Designing an antibody against an S-type pyocin domain-containing protein

The target was a bacterial S-type pyocin domain-containing protein, with this sequence: MLSSPYGETNAKGKYSGRDYNSDKAGGPIQDLDWKTATIDREGVDKVKLHTGRFGESAENVVMIDRLEKILKGELQPTDTDKRFYTHEIRELERYRAVGVLDGVSPDDDGVTWNNTHTATLEDYKLSSDRSLLYTPEALKAGDE

The starting antibody Fv, with its heavy chain (HC) and light chain (LC) each numbered sequentially, was: VH: QVQLVESGPGRVKPSQTLSLTCTVSGDKSGSKMVEYNWIRQPAGKELEWIGRISSSGSTKYNPSLKSRVTISVDRSKNEFSLTLNSVTAADTAVYFCGRFGIPDYREYWGQGTLVTVSS VL: AIQMTQSPSTLSASVGDRVTITCRASQDVQNFLAWYQQKPGKAPKLLIYDVSELQSGVPTRFSGSGSGTEFTLTISSLQPDDFASYYCQQRFDGITFGRGTKVEIK

Structure prediction before any mutation:
């Protein structure tokens, strides 16, 4: 076990390059495919539930607005929309698997987030590049 | 827009206590998963991290300063503070406060306040 | 404490030059390595986090690379706005800054 700002780590993400604790990530790495995502109301509600635990985020507001437009047929999903959607839902599943109640943000200096976020990137074979999960407009909105 | 402002006396006598407050405004995240930092910079020298406090009150300090430093947060006032005991001339520096976010990786810094330690 | 050895201390360059600044950590800092720009009288500005991730709003001429203990900041084509001091920072165990590199006009 190596020390880090996110507590002890025992693994390095093959695709993300991030160090994390695989024993506290909500289960083993899966082989998932974001390309097959179908964006529906149930999934968008899960995205809102999970993103909401972190407080207000301009990036997430933009991405969630995009998902709502996709549900209405006013916007076609891009690869970025599918990656964001599947990532947030999968990370929620991992939060639940480590015993975090819905809507709760653990008071652990980001330990749970780091472990589940990293494992979720690995589930989908994604790097830590934020542009994989956020459109340029979403990232710009976060700059205020 | 998030803004940080350092406040406190500009001059402290040797052996006394330096106290600074950082006021945070415009932060809509509700302080979830953020860290509040103090960093100082003597004139013409490198940046030195003093320590940080998490939104939960967990602290970590620079080992070289740990025996003299206390950082605290008052979420009801949107403030965090620095106390540095037993100052000497070596503690003369510009002091910056910072709010560093996780997972958004956003950093907000104050403009800095000069503190001079002199008789 | 983790020591950060930054070089060079001072660098003279012209607009359009490729500038490289290096930073070595006294131990493995994983991906917890950042680069900052600072102009006189101002707070430091985050340029790059997690070794190579460009902060939003930072021009693409800035890039970071490296792993473990050896890290590099590159400015591909120096611009007038880039004359400043640059600091590496580890955030693996506490925070330690390098001593800085002042980039000056030639």
């Amino acid at each position: 076990m190596l020390s880090s700002p996110y507590g002890e780590t025992n693994a390095k993400g093959k695709y993300s390059g991030r160090d994390y604790n695989s024993d506290k990530a909500g289960g083993p790495i899966q082989d998932l495919d974001w390309k097959t995502a179908t964006i529906d109301r149930e999934g968008v509600d899960k995205v809102k539930l999970h993103t909401g635990r972190f407080g207000e985020s301009a990036e997430n507001v933009v991405m969630i607005d995009r998902l709502e437009k996709i549900l209405k047929g006013e916007l076609q999903p891009t690869d970025t929309d599918k990656r964001f959607y599947t990532h947030e839902i999968r990370e929620l599943e991992r939060y639940r698997a480590v015993g975090v109640l819905d809507g709760v943000s653990p008071d652990d200096d980001g330990v749970t987030w780091n472990n589940t976020h990293t494992a979720t990137l690995e589930d989908y074979k994604l790097s830590s590049d934020r542009s994989l999960l956020y459109t340029p407009e979403a990232l710009k909105a976060g700059d205020e | 827009q998030v803004q940080l402002v350092e406040s406190g006396p500009g001059r402290v006598k040797p052996s006394q206590t330096l106290s600074l407050t950082c006021t945070v405004s415009g932060d809509k995240s509700g302080s979830k998963m953020v860290e509040y930092n103090w960093i100082r910079q003597p004139a013409g020298k490198e940046l030195e991290w003093i320590g940080r406090i998490s939104s939960s009150g967990s602290t970590k300090y620079n080992p070289s300063l740990k025996s003299r430093v206390t950082i605290s947060v008052d979420r009801s006032k949107n403030e965090f503070s620095l106390t540095l005991n037993s100052v000497t001339a070596a503690d003369t520096a510009v002091y910056f406060c910072g709010r560093f976010g996780i997972p958004d990786y956003r950093e907000y810094w104050g403009q800095g306040t000069l503190v001079t330690v002199s008789s | 404490a983790i020591q950060m050895t930054q070089s060079p201390s001072t660098l003279s360059a012209s607009v359009g030059d490729r500038v490289t600044i290096t930073c070595r950590a006294s131990q493995d800092v994983q991906n917890f390595l950042a680069w900052y720009q600072q102009k006189p009288g101002k707070a430091p500005k985050l340029l790059i986090y997690d070794v190579s991730e460009l902060q939003s709003g930072v021009p693409t001429r800035f890039s970071g690379s490296g792993s473990g203990t050896e890290f590099t900041l590159t400015i591909s084509s120096l611009q007038p706005d880039d004359f400043a001091s640059y600091y590496c920072q580890q955030r693996f165990d506490g925070i330690t800054f390098g001593r800085g590199t002042k980039v000056e006009i030639k």

No experiments stand behind the structures or outcomes below; all are computed predictions.

The first design made the swap HC R106P. This CDR-H3 arginine formed salt bridges with target E59 and D143 and hydrogen-bonded to the backbone of L139 and G142, despite lying near the target's own R130. Against the template (the best design so far), the variant lost heavily on predicted affinity. It had no reliable pose. Proline cannot supply those side-chain bonds, and it may also have bent the loop.

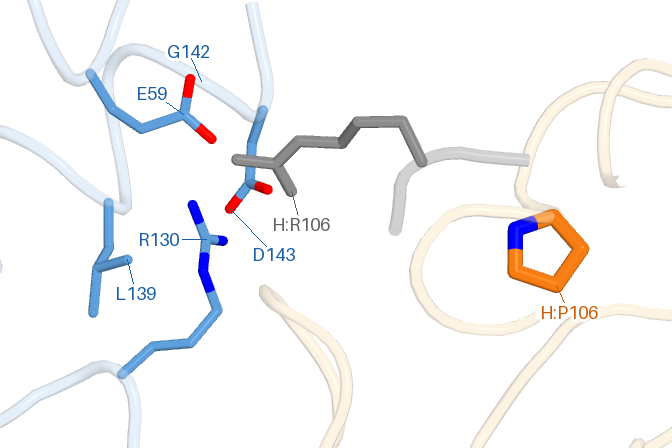
HC R106P overlaid on the template's pose near target E59, R130 and D143, with the old side chain gray, the new one orange and the target blue. Each close-up shows one of several predicted models, with close polar atoms joined by dashes; a bond that most other predictions lack is treated as absent in the text.

Next came HC K32E + S56G + I102T with LC F92Y. On the target, K32 had rested against F54, S56 had hydrogen-bonded to D107, I102 had packed against Y6 and W113, and F92 against S3 and S4. The set was predicted to reduce affinity. Its placement was uncertain, and no single swap could be blamed, though a smaller, polar threonine plausibly suited the aromatic patch less than isoleucine.

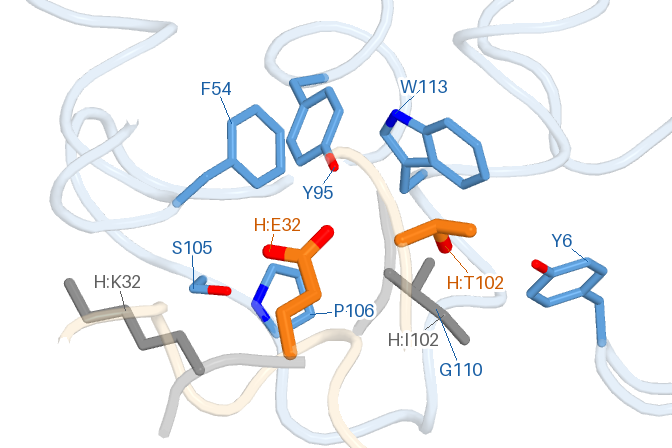
HC K32E + I102T overlaid on the template's pose near target Y6, F54 and W113.

Another design combined HC S29N + D104N + Y105E with LC F92Y. S29 had grazed target F54 to E56, and D104 had grazed E59 and R130. Y105 had hydrogen-bonded to target R18 and packed against W113 and R130, while F92 lay on S3 and S4. The predicted binding outlook was negative. With no trustworthy pose, the cause stayed unclear. F92Y had also been in the previous design, but was never tried alone.

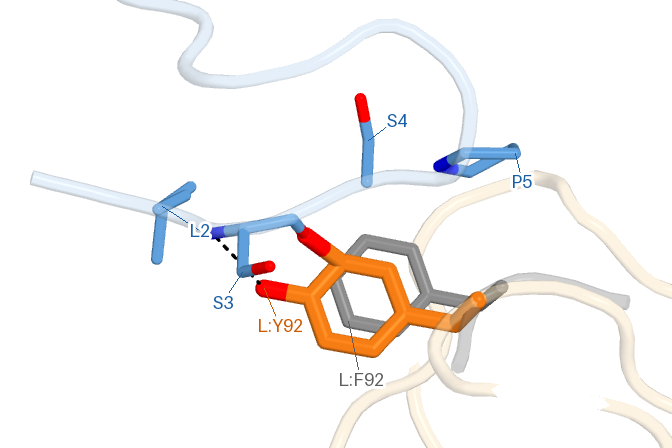
LC F92Y beside target L2, S3, S4 and P5.

LC S56T changed a CDR-L2 serine that hydrogen-bonded to target D143. It tied with the template on predicted affinity and was not kept. Threonine packed against target L139 and D143 instead, perhaps an even trade for the bond.

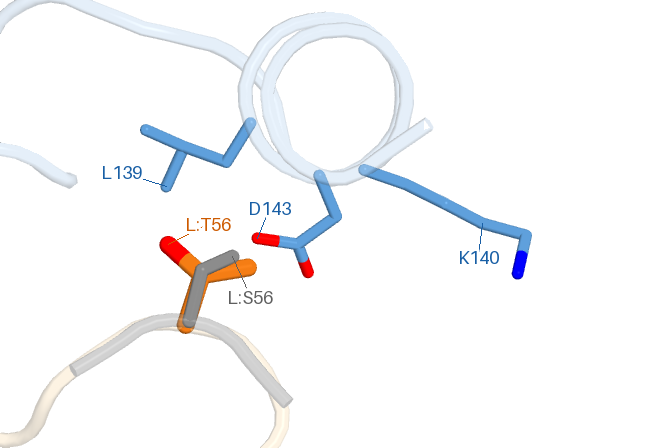
LC S56T beside target L139, K140 and D143.

HC R106Y was then joined with LC Y49R + R91I + F92L. R106 had held the salt bridges to target E59 and D143, Y49 had brushed R130, R91 had brushed P5, and F92 had covered S3 and S4. The model classed this design as strongly affinity-reducing. No dependable pose emerged. Losing the charge at HC 106 was a likely contributor, although the other swaps could have mattered too.

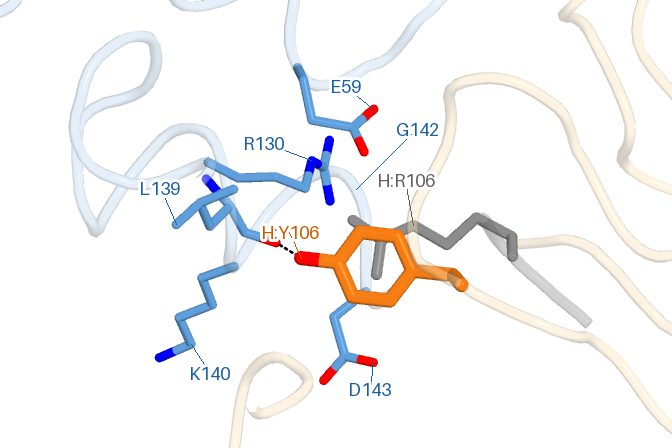
HC R106Y beside target E59, R130 and D143.

HC S56G, now alone, removed the CDR-H2 side chain that hydrogen-bonded to target D107. The binding forecast was neutral, and the template stayed. Glycine hardly reached D107, but HC S54 picked up a hydrogen bond to it, which may have compensated.

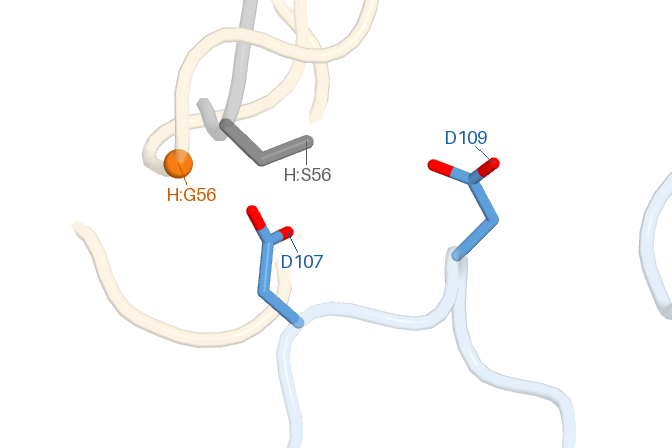
HC S56G beside target D107 and D109.

HC S58N replaced a nearby serine that only skimmed target D109. Predicted affinity was level with the template's, so the swap was dropped. Asparagine made equally faint contact, suggesting that this position contributed little.

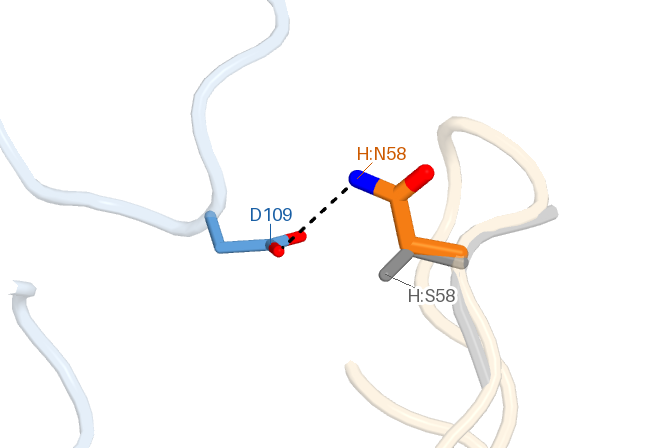
HC S58N beside target D109.

HC E35Q altered a CDR-H1 glutamate with no lasting target contact. It was predicted to enhance affinity, and this design became the template. Glutamine just reached target D109, so removing a negative charge near that aspartate probably eased repulsion. Contacts shifted elsewhere too. HC S29 gained a backbone hydrogen bond with target E56, and LC Q30 and N31 bonded to target T9 and K12, while HC K28 and K32 stopped packing against target E56 and F54.

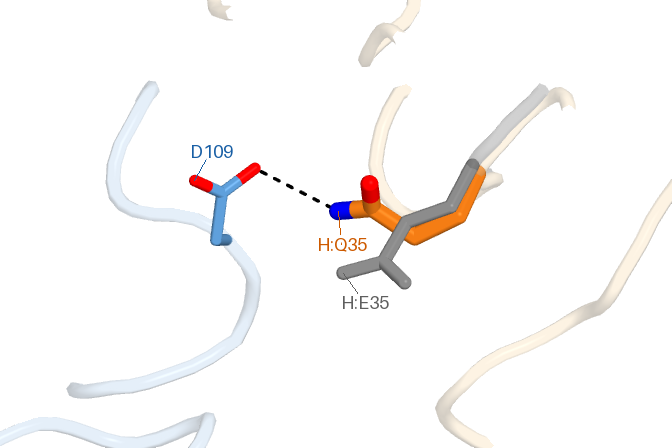
HC E35Q beside target D109.

HC Y108Q swapped a CDR-H3 tyrosine that hydrogen-bonded to the backbone of target G142. The outlook for binding was computed as neutral, and tyrosine stayed. Glutamine made no consistent contact, so that bond seemed dispensable.

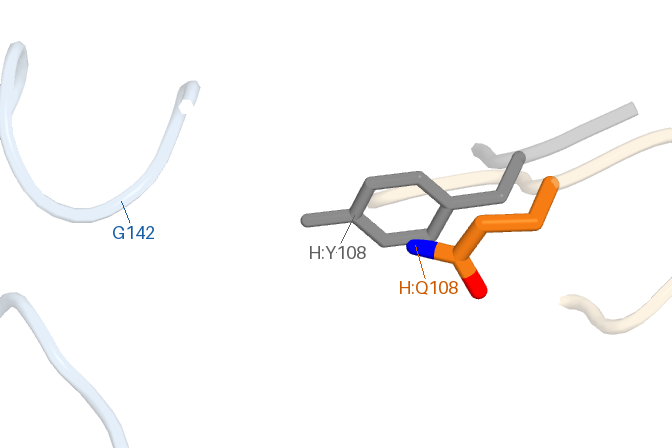
HC Y108Q beside target G142.

The next design carried HC Y105K + R106N with LC S56M + F92L. On the target, Y105 had engaged R18 and W113, R106 had paired with E59 and D143, S56 had bonded to D143, and F92 had lain against S3 and S4. It fell far behind the template on predicted affinity. K105 lost contact, and N106 kept only a hydrogen bond to the backbone of target G142. M56 packed against target L139 and D143, and L92 against S4 alone. Among other losses was the bond from the HC D104 backbone to target R130. The missing salt bridges were again a likely cause, though not an isolated one.

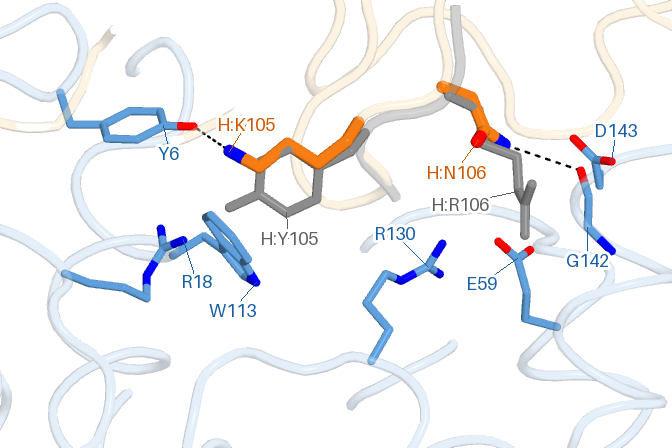
HC Y105K + R106N among target R18, E59, W113, R130 and D143.

HC S31Y + Y105Q were then combined with LC Q30L + E53M. S31 had hydrogen-bonded to the backbone of target F54, and Y105 had engaged R18 and W113. Q30 had bonded to target T9 and packed against D19, while E53 had bonded to and packed against S128. The prediction classed the set as affinity-enhancing, and it became the template. Y31 had no stable contact, and Q105 only brushed target Y6 and W113. L30 and M53 kept the packing against target D19 and S128 without the hydrogen bonds, and HC Q1 settled against target E144. These contacts did not readily explain the gain, although M53 removed a negative charge from the neighborhood of target D129.

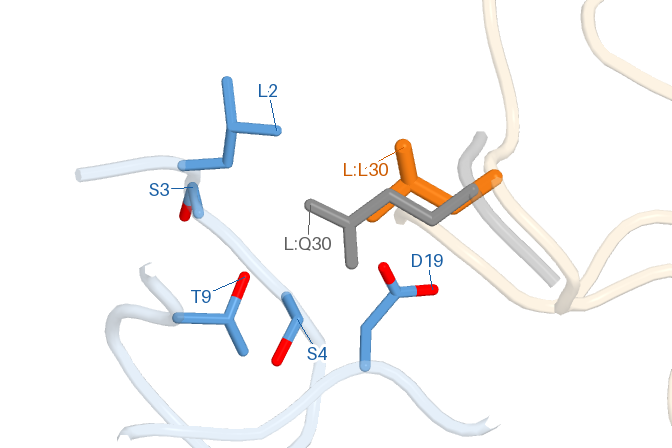
LC Q30L beside target S3, S4, T9 and D19.

LC Q55R changed a CDR-L2 glutamine that made no regular contact with the target. Its modelled binding outlook was negative, and it was discarded. Arginine made no regular contact either, but HC D104 lost its backbone bond to target R130, and HC R106 lost contacts with target L139 and G142. The larger, charged side chain may have disturbed CDR-H3 indirectly.

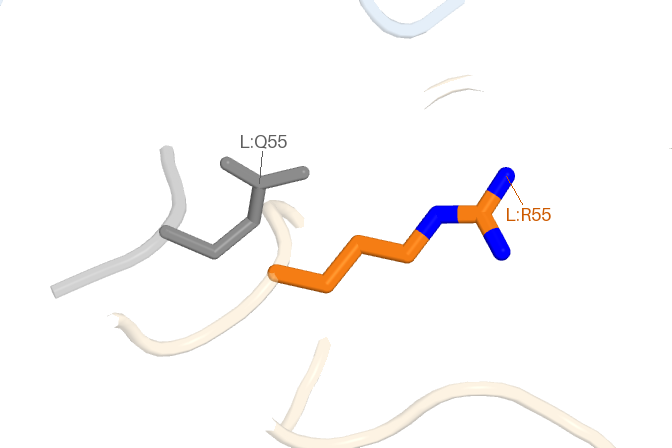
LC Q55R, with no target residue close enough to be drawn.

HC Q105H replaced the glutamine that lightly touched target Y6 and W113. The variant drew with the template on predicted affinity and was not adopted. Histidine merely grazed target R130, so neither residue appeared to do much at the interface.

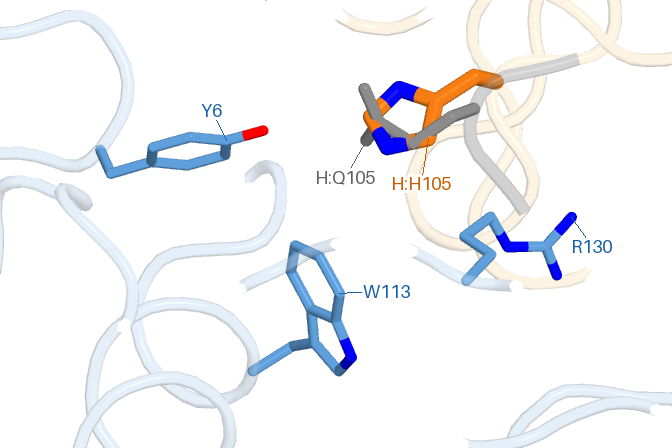
HC Q105H near target Y6, W113 and R130.

LC Y49L changed a framework tyrosine in faint contact with target S128 and R130. It was predicted to reduce affinity sharply, and tyrosine was kept. Leucine lost touch with the target. LC M53 and S56 gained contacts with target R130, and LC L30 with target L2, but HC D104 lost its bond to R130 and HC M33 left target W113. The tyrosine probably mattered more for supporting the surrounding loops than for its own contacts.

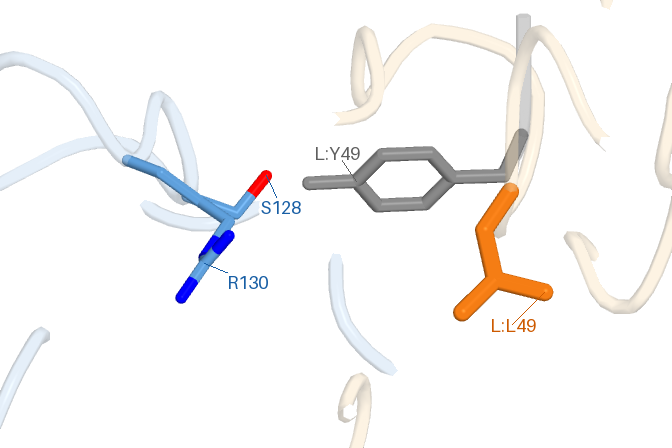
LC Y49L beside target S128 and R130.

LC M53E put glutamate back in place of the methionine packed against target S128. The predicted effect on binding was negative, so methionine stayed. Glutamate regained its hydrogen bond to S128 but sat close to target D129, and that repulsion likely outweighed the bond. This reversal suggested that E53M had supplied at least part of the earlier combined gain.

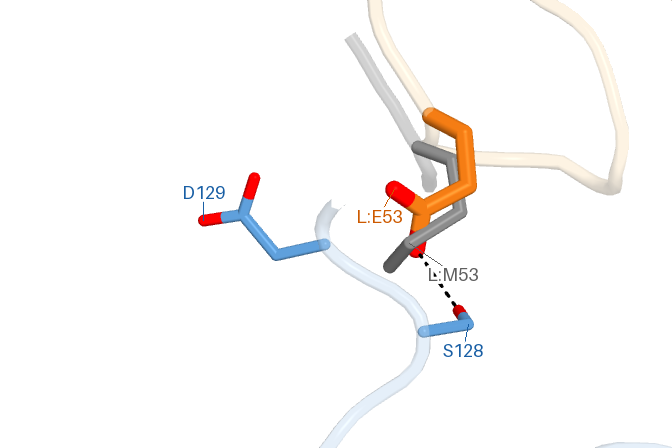
LC M53E beside target S128 and D129.

The best design overall carried HC S31Y + E35Q + Y105Q and LC Q30L + E53M. Its predicted binding was far better than the start's, with moderate confidence in the modelled interface. Its sequence was: VH: QVQLVESGPGRVKPSQTLSLTCTVSGDKSGYKMVQYNWIRQPAGKELEWIGRISSSGSTKYNPSLKSRVTISVDRSKNEFSLTLNSVTAADTAVYFCGRFGIPDQREYWGQGTLVTVSS VL: AIQMTQSPSTLSASVGDRVTITCRASQDVLNFLAWYQQKPGKAPKLLIYDVSMLQSGVPTRFSGSGSGTEFTLTISSLQPDDFASYYCQQRFDGITFGRGTKVEIK

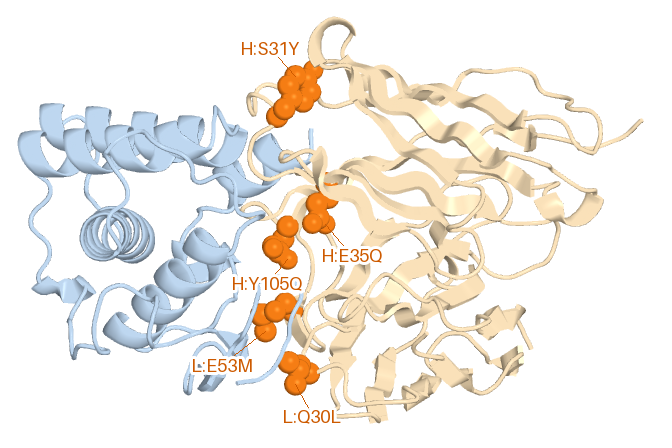
The final complex, with the target pale blue, the binder pale orange and the side chains changed from the start as orange spheres.

For this target, the predictions favored arginine at HC 106, paired with target E59 and D143; every design that replaced it fared far worse. The final model also placed nonpolar HC M33, I102 and P103 on the aromatic patch of target Y6, F54 and W113, and LC F32 and F92 along target S3 to Y6. LC D50 formed a salt bridge with target R18. Most of those supporting residues were never varied alone.

The predictions also favored uncharged side chains near the target's aspartates: glutamine at HC 35 by D109 and methionine at LC 53 by D129. HC 56, 58, 105 and 108 and LC 56 tolerated the single swaps tried. The things to avoid were glutamate at HC 35 or LC 53, leucine in place of LC Y49, and arginine in place of LC Q55. Those last two positions made little or no direct contact, yet seemed to help hold the binding loops in place.